Side-chain swaps in a minibinder against a Cellia MD-2-related protein

A loop arginine sits beside a patch of hydrophobic side chains on the target, an MD-2-related lipid-recognition domain-containing protein from Cellia. A 73-residue minibinder was modelled against this site. Every structure and binding outcome described here came from computation rather than experiment.

Target sequence: MTGYWIACVLYVSSVMVSCIKLNFESFEQTFGEDSMLCDVRVRKFNRTTSVLNGTFHILHDVSNEVQYQLDMYYSRLGNQQYNQLPMKLPSAGICDFIANLYTVYPEITAMFVNFPVANECPITVRDMHVFDREFPSEIWPVVMRKAGLWKLAVNGVFQGKPRLAFSFTLRATNE

Starting binder sequence: SPMIEKYEKLFNKAEKAGDPEKMFSVGLDFMDAVKAKRQAVDPGDEAAQAEIAEAERAAEIIFQTWYDAFNNP

In silico complex, binder last:
């Protein structure tokens, strides 16, 4: 019986230590609208929650010849003054990138309607819908749970040349 | 350089303590210090610019060490 109370205390303490919420703040596509049109926006769902909503239009069939790269930025002040985190994040061809999402971050693939299935290659022309989805804060690495503004930039590269670029920001707050 | 030595010492202390959140915080503090130094240094001061470039490489190594430890065990 005393072990039950100890386990409850440890569980509560663990949850309290990891209480950071990440809210979508912005979405921007910088180029590549002719390859994939990112017709999405961040909107307020209520006073404390913002969501991503809209449609990604894949306009051409695509395969692993387009490499996806991820860059991560952090603003401690919560403004546009970012430091790019200089570690090398994994990159892969788009089919392999999507397959890895199903394995490591199924919460991300679950945000979409009509997302490519695991191991689908090539990825064919389609509309992928996001209907008022919150960022799944539970997937954010515990060691990176710092208050401020985070930016993830996704870049598609074909034969060493930029093909597609979009980014989104997440505001991290202690709760 | 004194700046590099300071942050490497703090990073190693956090690593020895097994504190990956502190290791990350030290890395961020180091990057802020390098940025502040770059803003304060005369662009024509070649020795200071070389020292800053060394500090940037050291910060990259620290972040890579932290990343590899917790995402590639």
């Amino acid at each position: 019986m005393t072990g039950y109370w100890i386990a409850c205390v440890l569980y509560v303490s663990s949850v309290m230590v990891s209480c950071i919420k990440l809210n979508f703040e912005s979405f921007e596509q910088t180029f590549g609208e002719d390859s994939m049109l990112c017709d999405v926006r961040v909107r307020k769902f209520n006073r404390t929650t913002s969501v991503l909503n809209g449609t990604f239009h894949i306009l051409h069939d695509v395969s692993n010849e387009v490499q996806y790269q991820l860059d991560m930025y952090y603003s401690r002040l919560g403004n546009q003054q970012y430091n790019q985190l200089p570690m090398k994040l994994p990159s892969a061809g788009i089919c392999d990138f999507i397959a890895n999402l199903y394995t490591v971050y199924p919460e991300i693939t679950a945000m979409f309607v009509n997302f490519p299935v695991a191991n689908e290659c090539p990825i064919t022309v389609r509309d992928m819908h996001v209907f008022d989805r919150e960022f799944p804060s539970e997937i954010w690495p515990v060691v990176m749970r710092k208050a401020g503004l985070w930016k993830l930039a996704v870049n598609g590269v074909f034969q060493g040349k930029p093909r597609l670029a979009f980014s989104f920001t997440l505001r991290a707050t202690n709760e | 350089s004194p700046m590099i030595e300071k942050y490497e010492k703090l990073f190693n202390k956090a690593e020895k303590a097994g504190d990956p959140e502190k290791m990350f915080s030290v890395g961020l503090d180091f990057m802020d210090a390098v940025k502040a130094k770059r803003q304060a240094v005369d662009p024509g001061d070649e020795a200071a610019q070389a020292e800053i470039a060394e500090a940037e490489r050291a910060a990259e190594i620290i972040f890579q060490t932290w990343y590899d430890a917790f995402n590639n065990p």

The binder met the target with helices 2 and 3. Each trial made one or two swaps in the template, meaning the best design so far.

Trial 1 combined K35Q and Q64N. Binder K35, on helix 2, had grazed target Q81, Y82 and N83, while Q64, on helix 3, lay against target M87 and hydrogen-bonded to the K88 backbone. Computed binding went up sharply, and the variant became the template. Q35 brushed only N83, and N64 kept both contacts. A shorter amide may fit better at 64, or losing a positive charge near target R76 may help, but neither swap was tested alone.

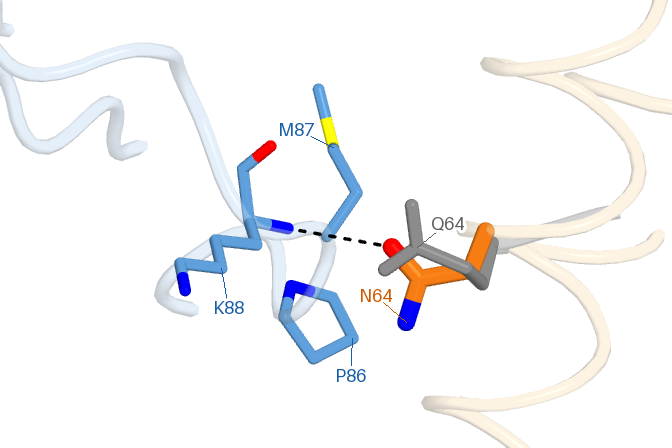
Q64N beside target P86, M87 and K88, with the old side chain gray, the new one orange and target residues blue. The close-ups each come from a single predicted structure, whose polar contacts are dashed; the discussion ignores those that don't recur across predictions.

Trial 2 made D32Y in helix 2, where the aspartate formed a salt bridge with target R76 and a hydrogen bond to N83. The swap was predicted to be severely damaging. The binder could not be placed reliably, plausibly because a bulky, neutral ring cannot replace a carboxylate paired with arginine.

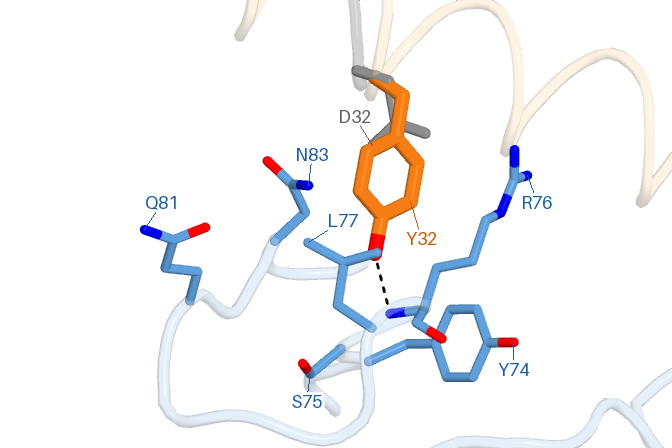
D32Y among target residues including Y74, R76 and N83.

In trial 3, Q35Y replaced a glutamine that only skimmed target N83. The variant was a much poorer predicted binder. Y35 lightly touched target Q81 and N83, and binder W66 gained contact with target M87, changes that do not explain the loss.

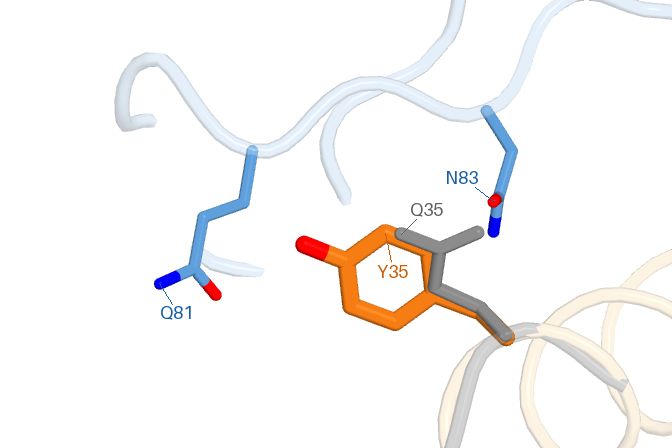
Q35Y with target Q81 and N83.

Trial 4 paired E21D and L28H in helix 2. In the template, E21 rested on target V143 and formed a salt bridge with K146, while L28 leaned on target Y74. Computed binding fell steeply, and no dependable complex emerged. Aspartate may reach the lysine less easily, and histidine may be too polar for the aromatic surface, though either swap could be responsible.

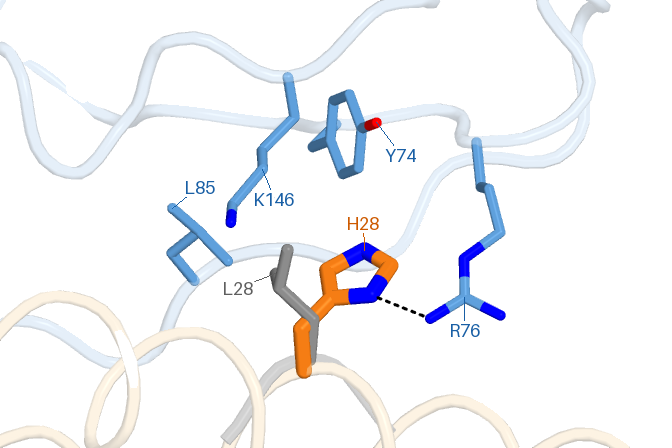
L28H with target Y74, R76, L85 and K146.

Trial 5 introduced V34I at a helix 2 position with no consistent target contact. This was predicted to be strongly advantageous and was carried forward. I34 had no consistent contact either, so the interface offers no explanation, although the extra carbon might improve packing within the binder.

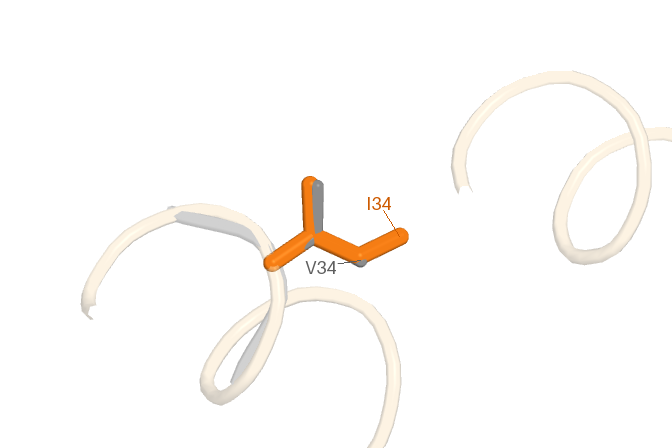
V34I, with no target residue near enough to draw.

In trial 6, P20L replaced a helix 2 proline that sat against target V143. The result was a better predicted binder and the next template. L20 only grazed V143, but binder E21 regained its packing there. Removing the rigid proline may have let this end of the helix settle differently.

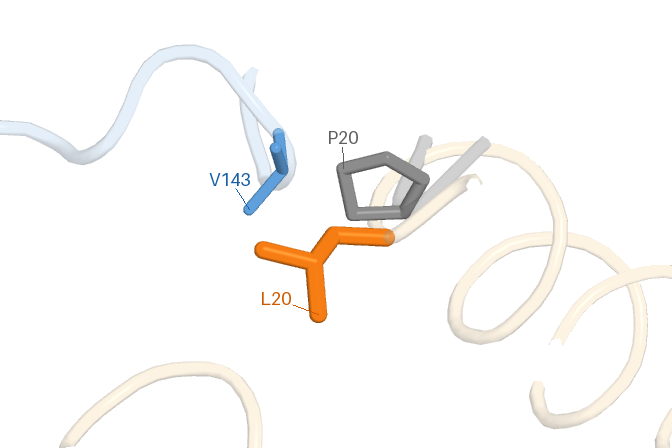
P20L with target V143.

Trial 7 made F63E in helix 3, where the phenylalanine lay across target L85, P86 and M87. Computed binding dropped far below that of the template. The model gave no trustworthy arrangement, probably reflecting the cost of burying a charge against three nonpolar residues.

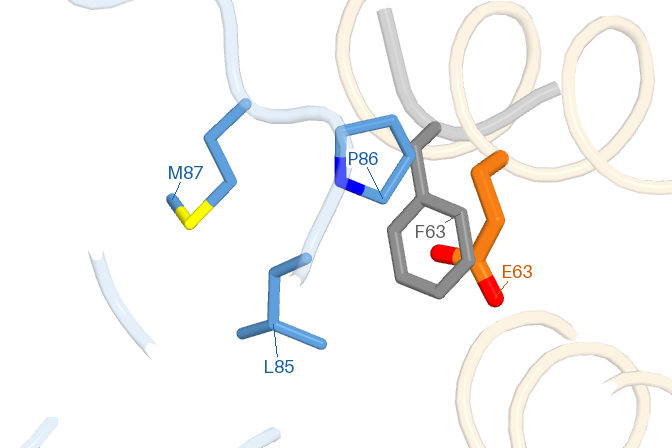
F63E with target L85, P86 and M87.

Trial 8 combined N64W and W66E in helix 3. N64 had contacted target M87 and the K88 backbone, and W66 had covered target M144. Together the swaps were predicted to be highly damaging, and the binder's position became uncertain. Losing the backbone hydrogen bond, crowding the loop or putting a charge beside methionine could each have contributed.

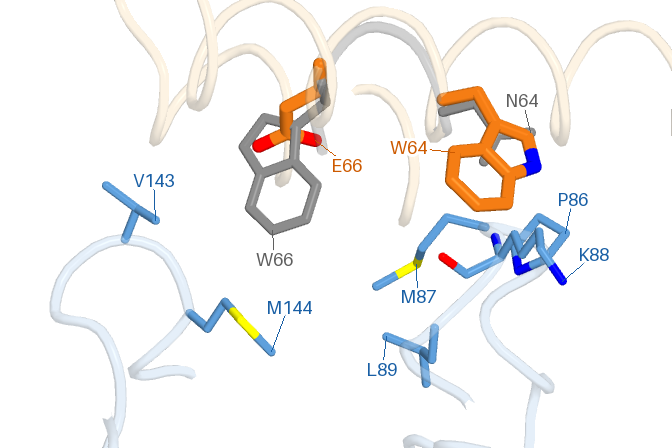
N64W and W66E laid onto the earlier design's pose, with target residues including M87, K88 and M144.

Trial 9 joined D32S with N64L, replacing the binder's polar partners for target R76 and N83 and for the K88 backbone. This variant was a far poorer predicted binder, with no reliable placement. Serine lacks the charge and leucine's side chain cannot hydrogen-bond, so either or both may have cost a polar anchor.

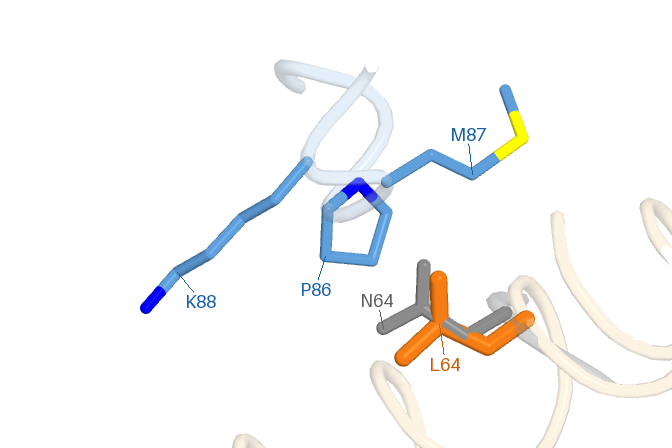
N64L with target P86, M87 and K88.

In trial 10, L20V accompanied E21F. L20 had brushed target V143, while E21 lay against it and paired with target K146. Computed binding went down. V20 still brushed V143, and F21 packed against target V142 and V143. Binder F24, L28 and W66 also gained contacts with target V143, K146 and M87, respectively. The added packing may not have repaid the lost salt bridge, although L20V could share the blame.

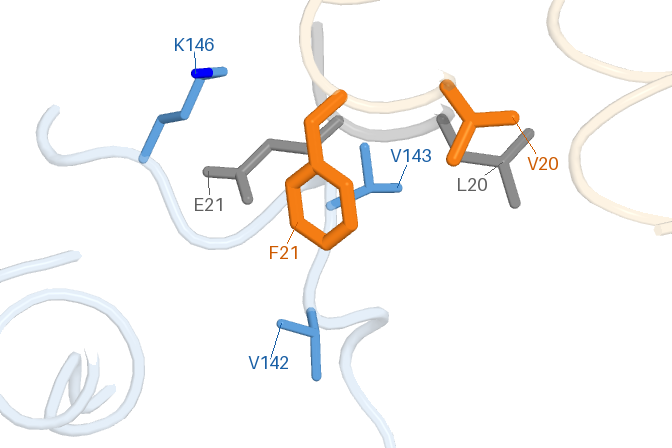
E21F and L20V with target V142, V143 and K146.

Trial 11 made F24Q in helix 2, where the ring nestled among target L85, M144, K146 and W150. The swap was predicted to be very damaging. Q24 hydrogen-bonded to the backbone of target V143 and R145, and binder L28 and F70 picked up target K146 and V142, respectively. However, binder E21 lost both its contacts, and W66 left target M144. The new hydrogen bonds apparently could not replace a ring filling this largely nonpolar site.

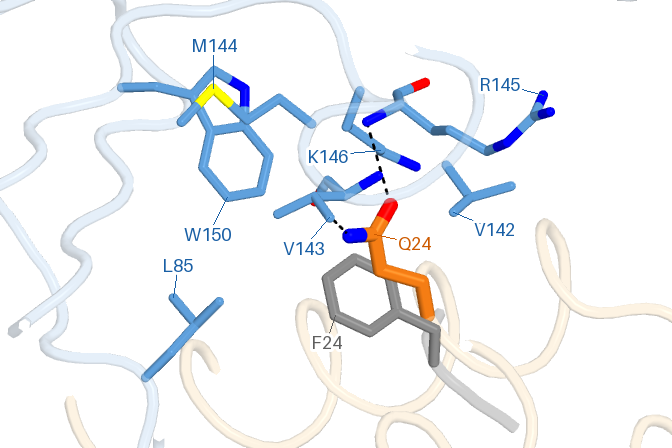
F24Q among target residues including L85, V143, M144, R145 and W150.

Trial 12 reversed a charge with E56K, at a helix 3 position lacking persistent target contact. Computed binding was essentially unchanged, and the template kept E56. K56 likewise found no lasting partner, suggesting that charge here matters little.

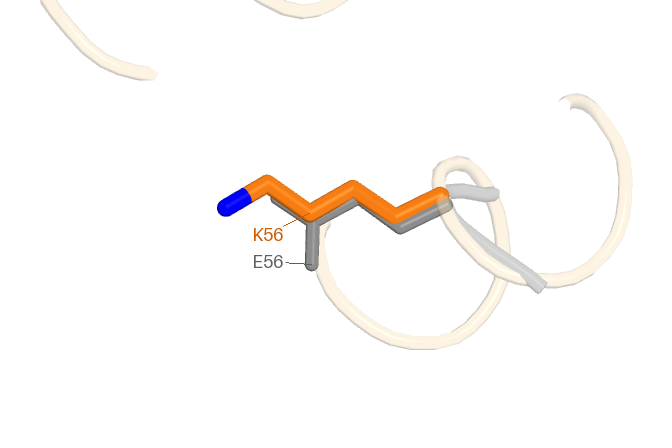
E56K, with no target residue close enough to show.

Trial 13 applied F63M to the ring spanning target L85, P86 and M87. The variant was a poorer predicted binder. M63 held P86 and M87 but lost L85, so a flexible nonpolar chain seemed to cover this loop less fully.

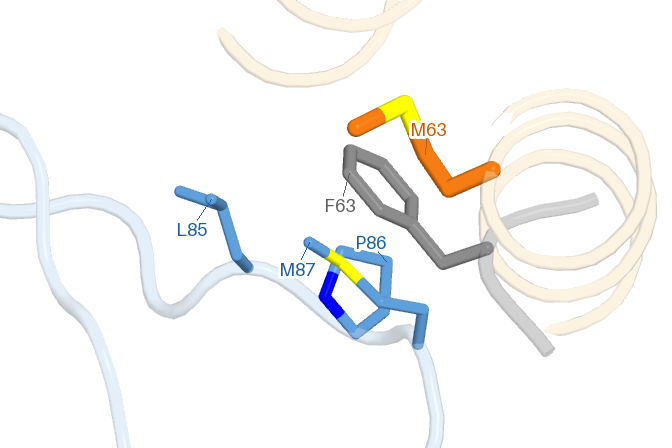
F63M with target L85, P86 and M87.

In trial 14, F63H changed the same phenylalanine over the same three target residues. Computed binding declined sharply, and the complex could not be modelled with confidence. Although aromatic, histidine is smaller and more polar, which probably suits this hydrophobic stretch poorly.

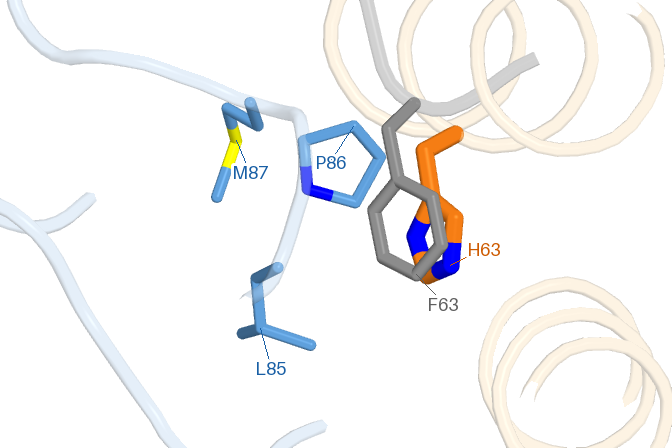
F63H with target L85, P86 and M87.

Trial 15 made F63W, again replacing the partner of target L85, P86 and M87. The swap was predicted to be tolerated, with no clear gain, so the template retained F63. W63 touched all three residues, while binder F24 lost contact with L85. A large hydrophobic ring appeared sufficient, perhaps at some expense to its neighbour.

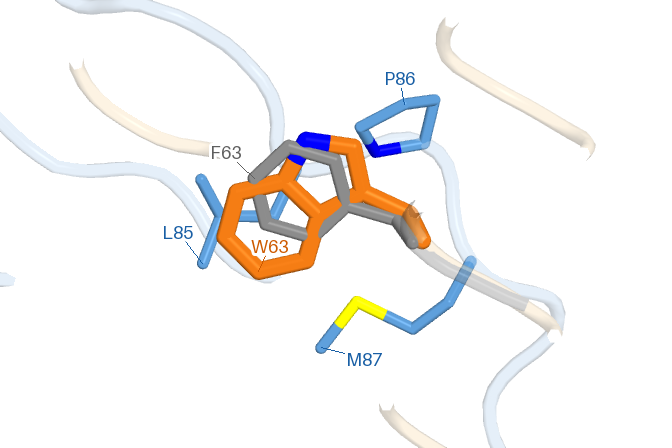
F63W with target L85, P86 and M87.

In trial 16, D32W replaced the aspartate linked to target R76 and N83. A much poorer predicted binder resulted. W32 lay against target R76 and L77, and binder Q35 took up a hydrogen bond to N83. As with tyrosine, an aromatic ring seemed no substitute for the charge pair.

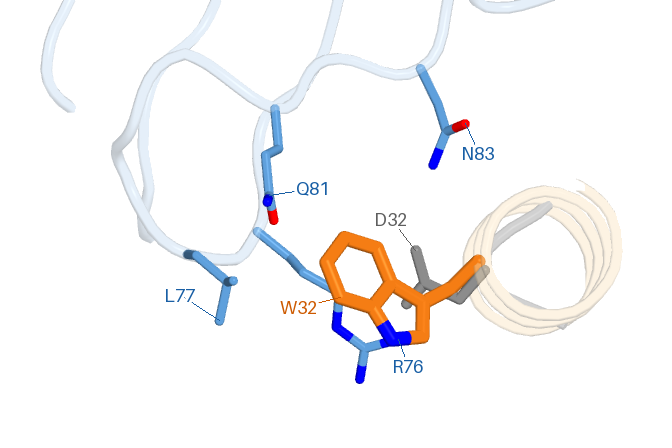
D32W with target R76, L77, Q81 and N83.

Trial 17 applied F24D to the ring surrounded by target L85, M144, K146 and W150. Computed binding went down steeply, leaving no credible docked structure. Despite the nearby lysine, a small carboxylate would probably leave the site unfilled and be costly to strip of water.

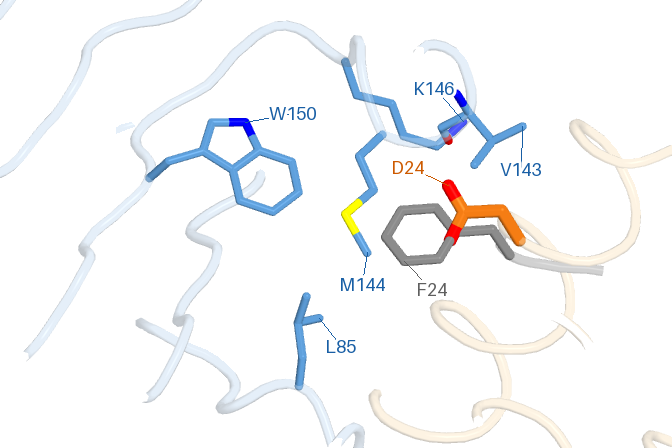
F24D with target L85, V143, M144, K146 and W150.

The best design overall was the template from trial 6, carrying P20L, V34I, K35Q and Q64N. It was a far better predicted binder than the start, and its interface was modelled with confidence.

Final binder sequence: SPMIEKYEKLFNKAEKAGDLEKMFSVGLDFMDAIQAKRQAVDPGDEAAQAEIAEAERAAEIIFNTWYDAFNNP

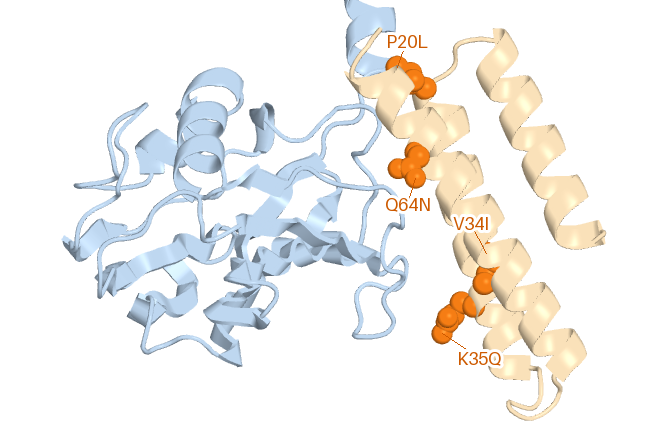
The final complex, with the target pale blue, the binder pale orange and side chains that differ from the start as orange spheres.

Against this target, the predictions favored two aromatic anchors flanked by polar links. Binder position 24 suited phenylalanine against target L85, M144, K146 and W150, and position 63 suited phenylalanine or tryptophan across target L85, P86 and M87. Aspartate at 32 was favored opposite target R76 and N83. Glutamate at 21 for target K146, asparagine at 64 for the K88 backbone, and nonpolar L28 and W66 also seemed worth keeping, though they were changed only in paired swaps. Outside the main contacts, the predictions preferred isoleucine at 34 and leucine at 20, and accepted either charge at 56. They disfavored polar or charged replacements at 24 and 63, methionine at 63 to a lesser degree, aromatic rings at 32, and tyrosine at 35.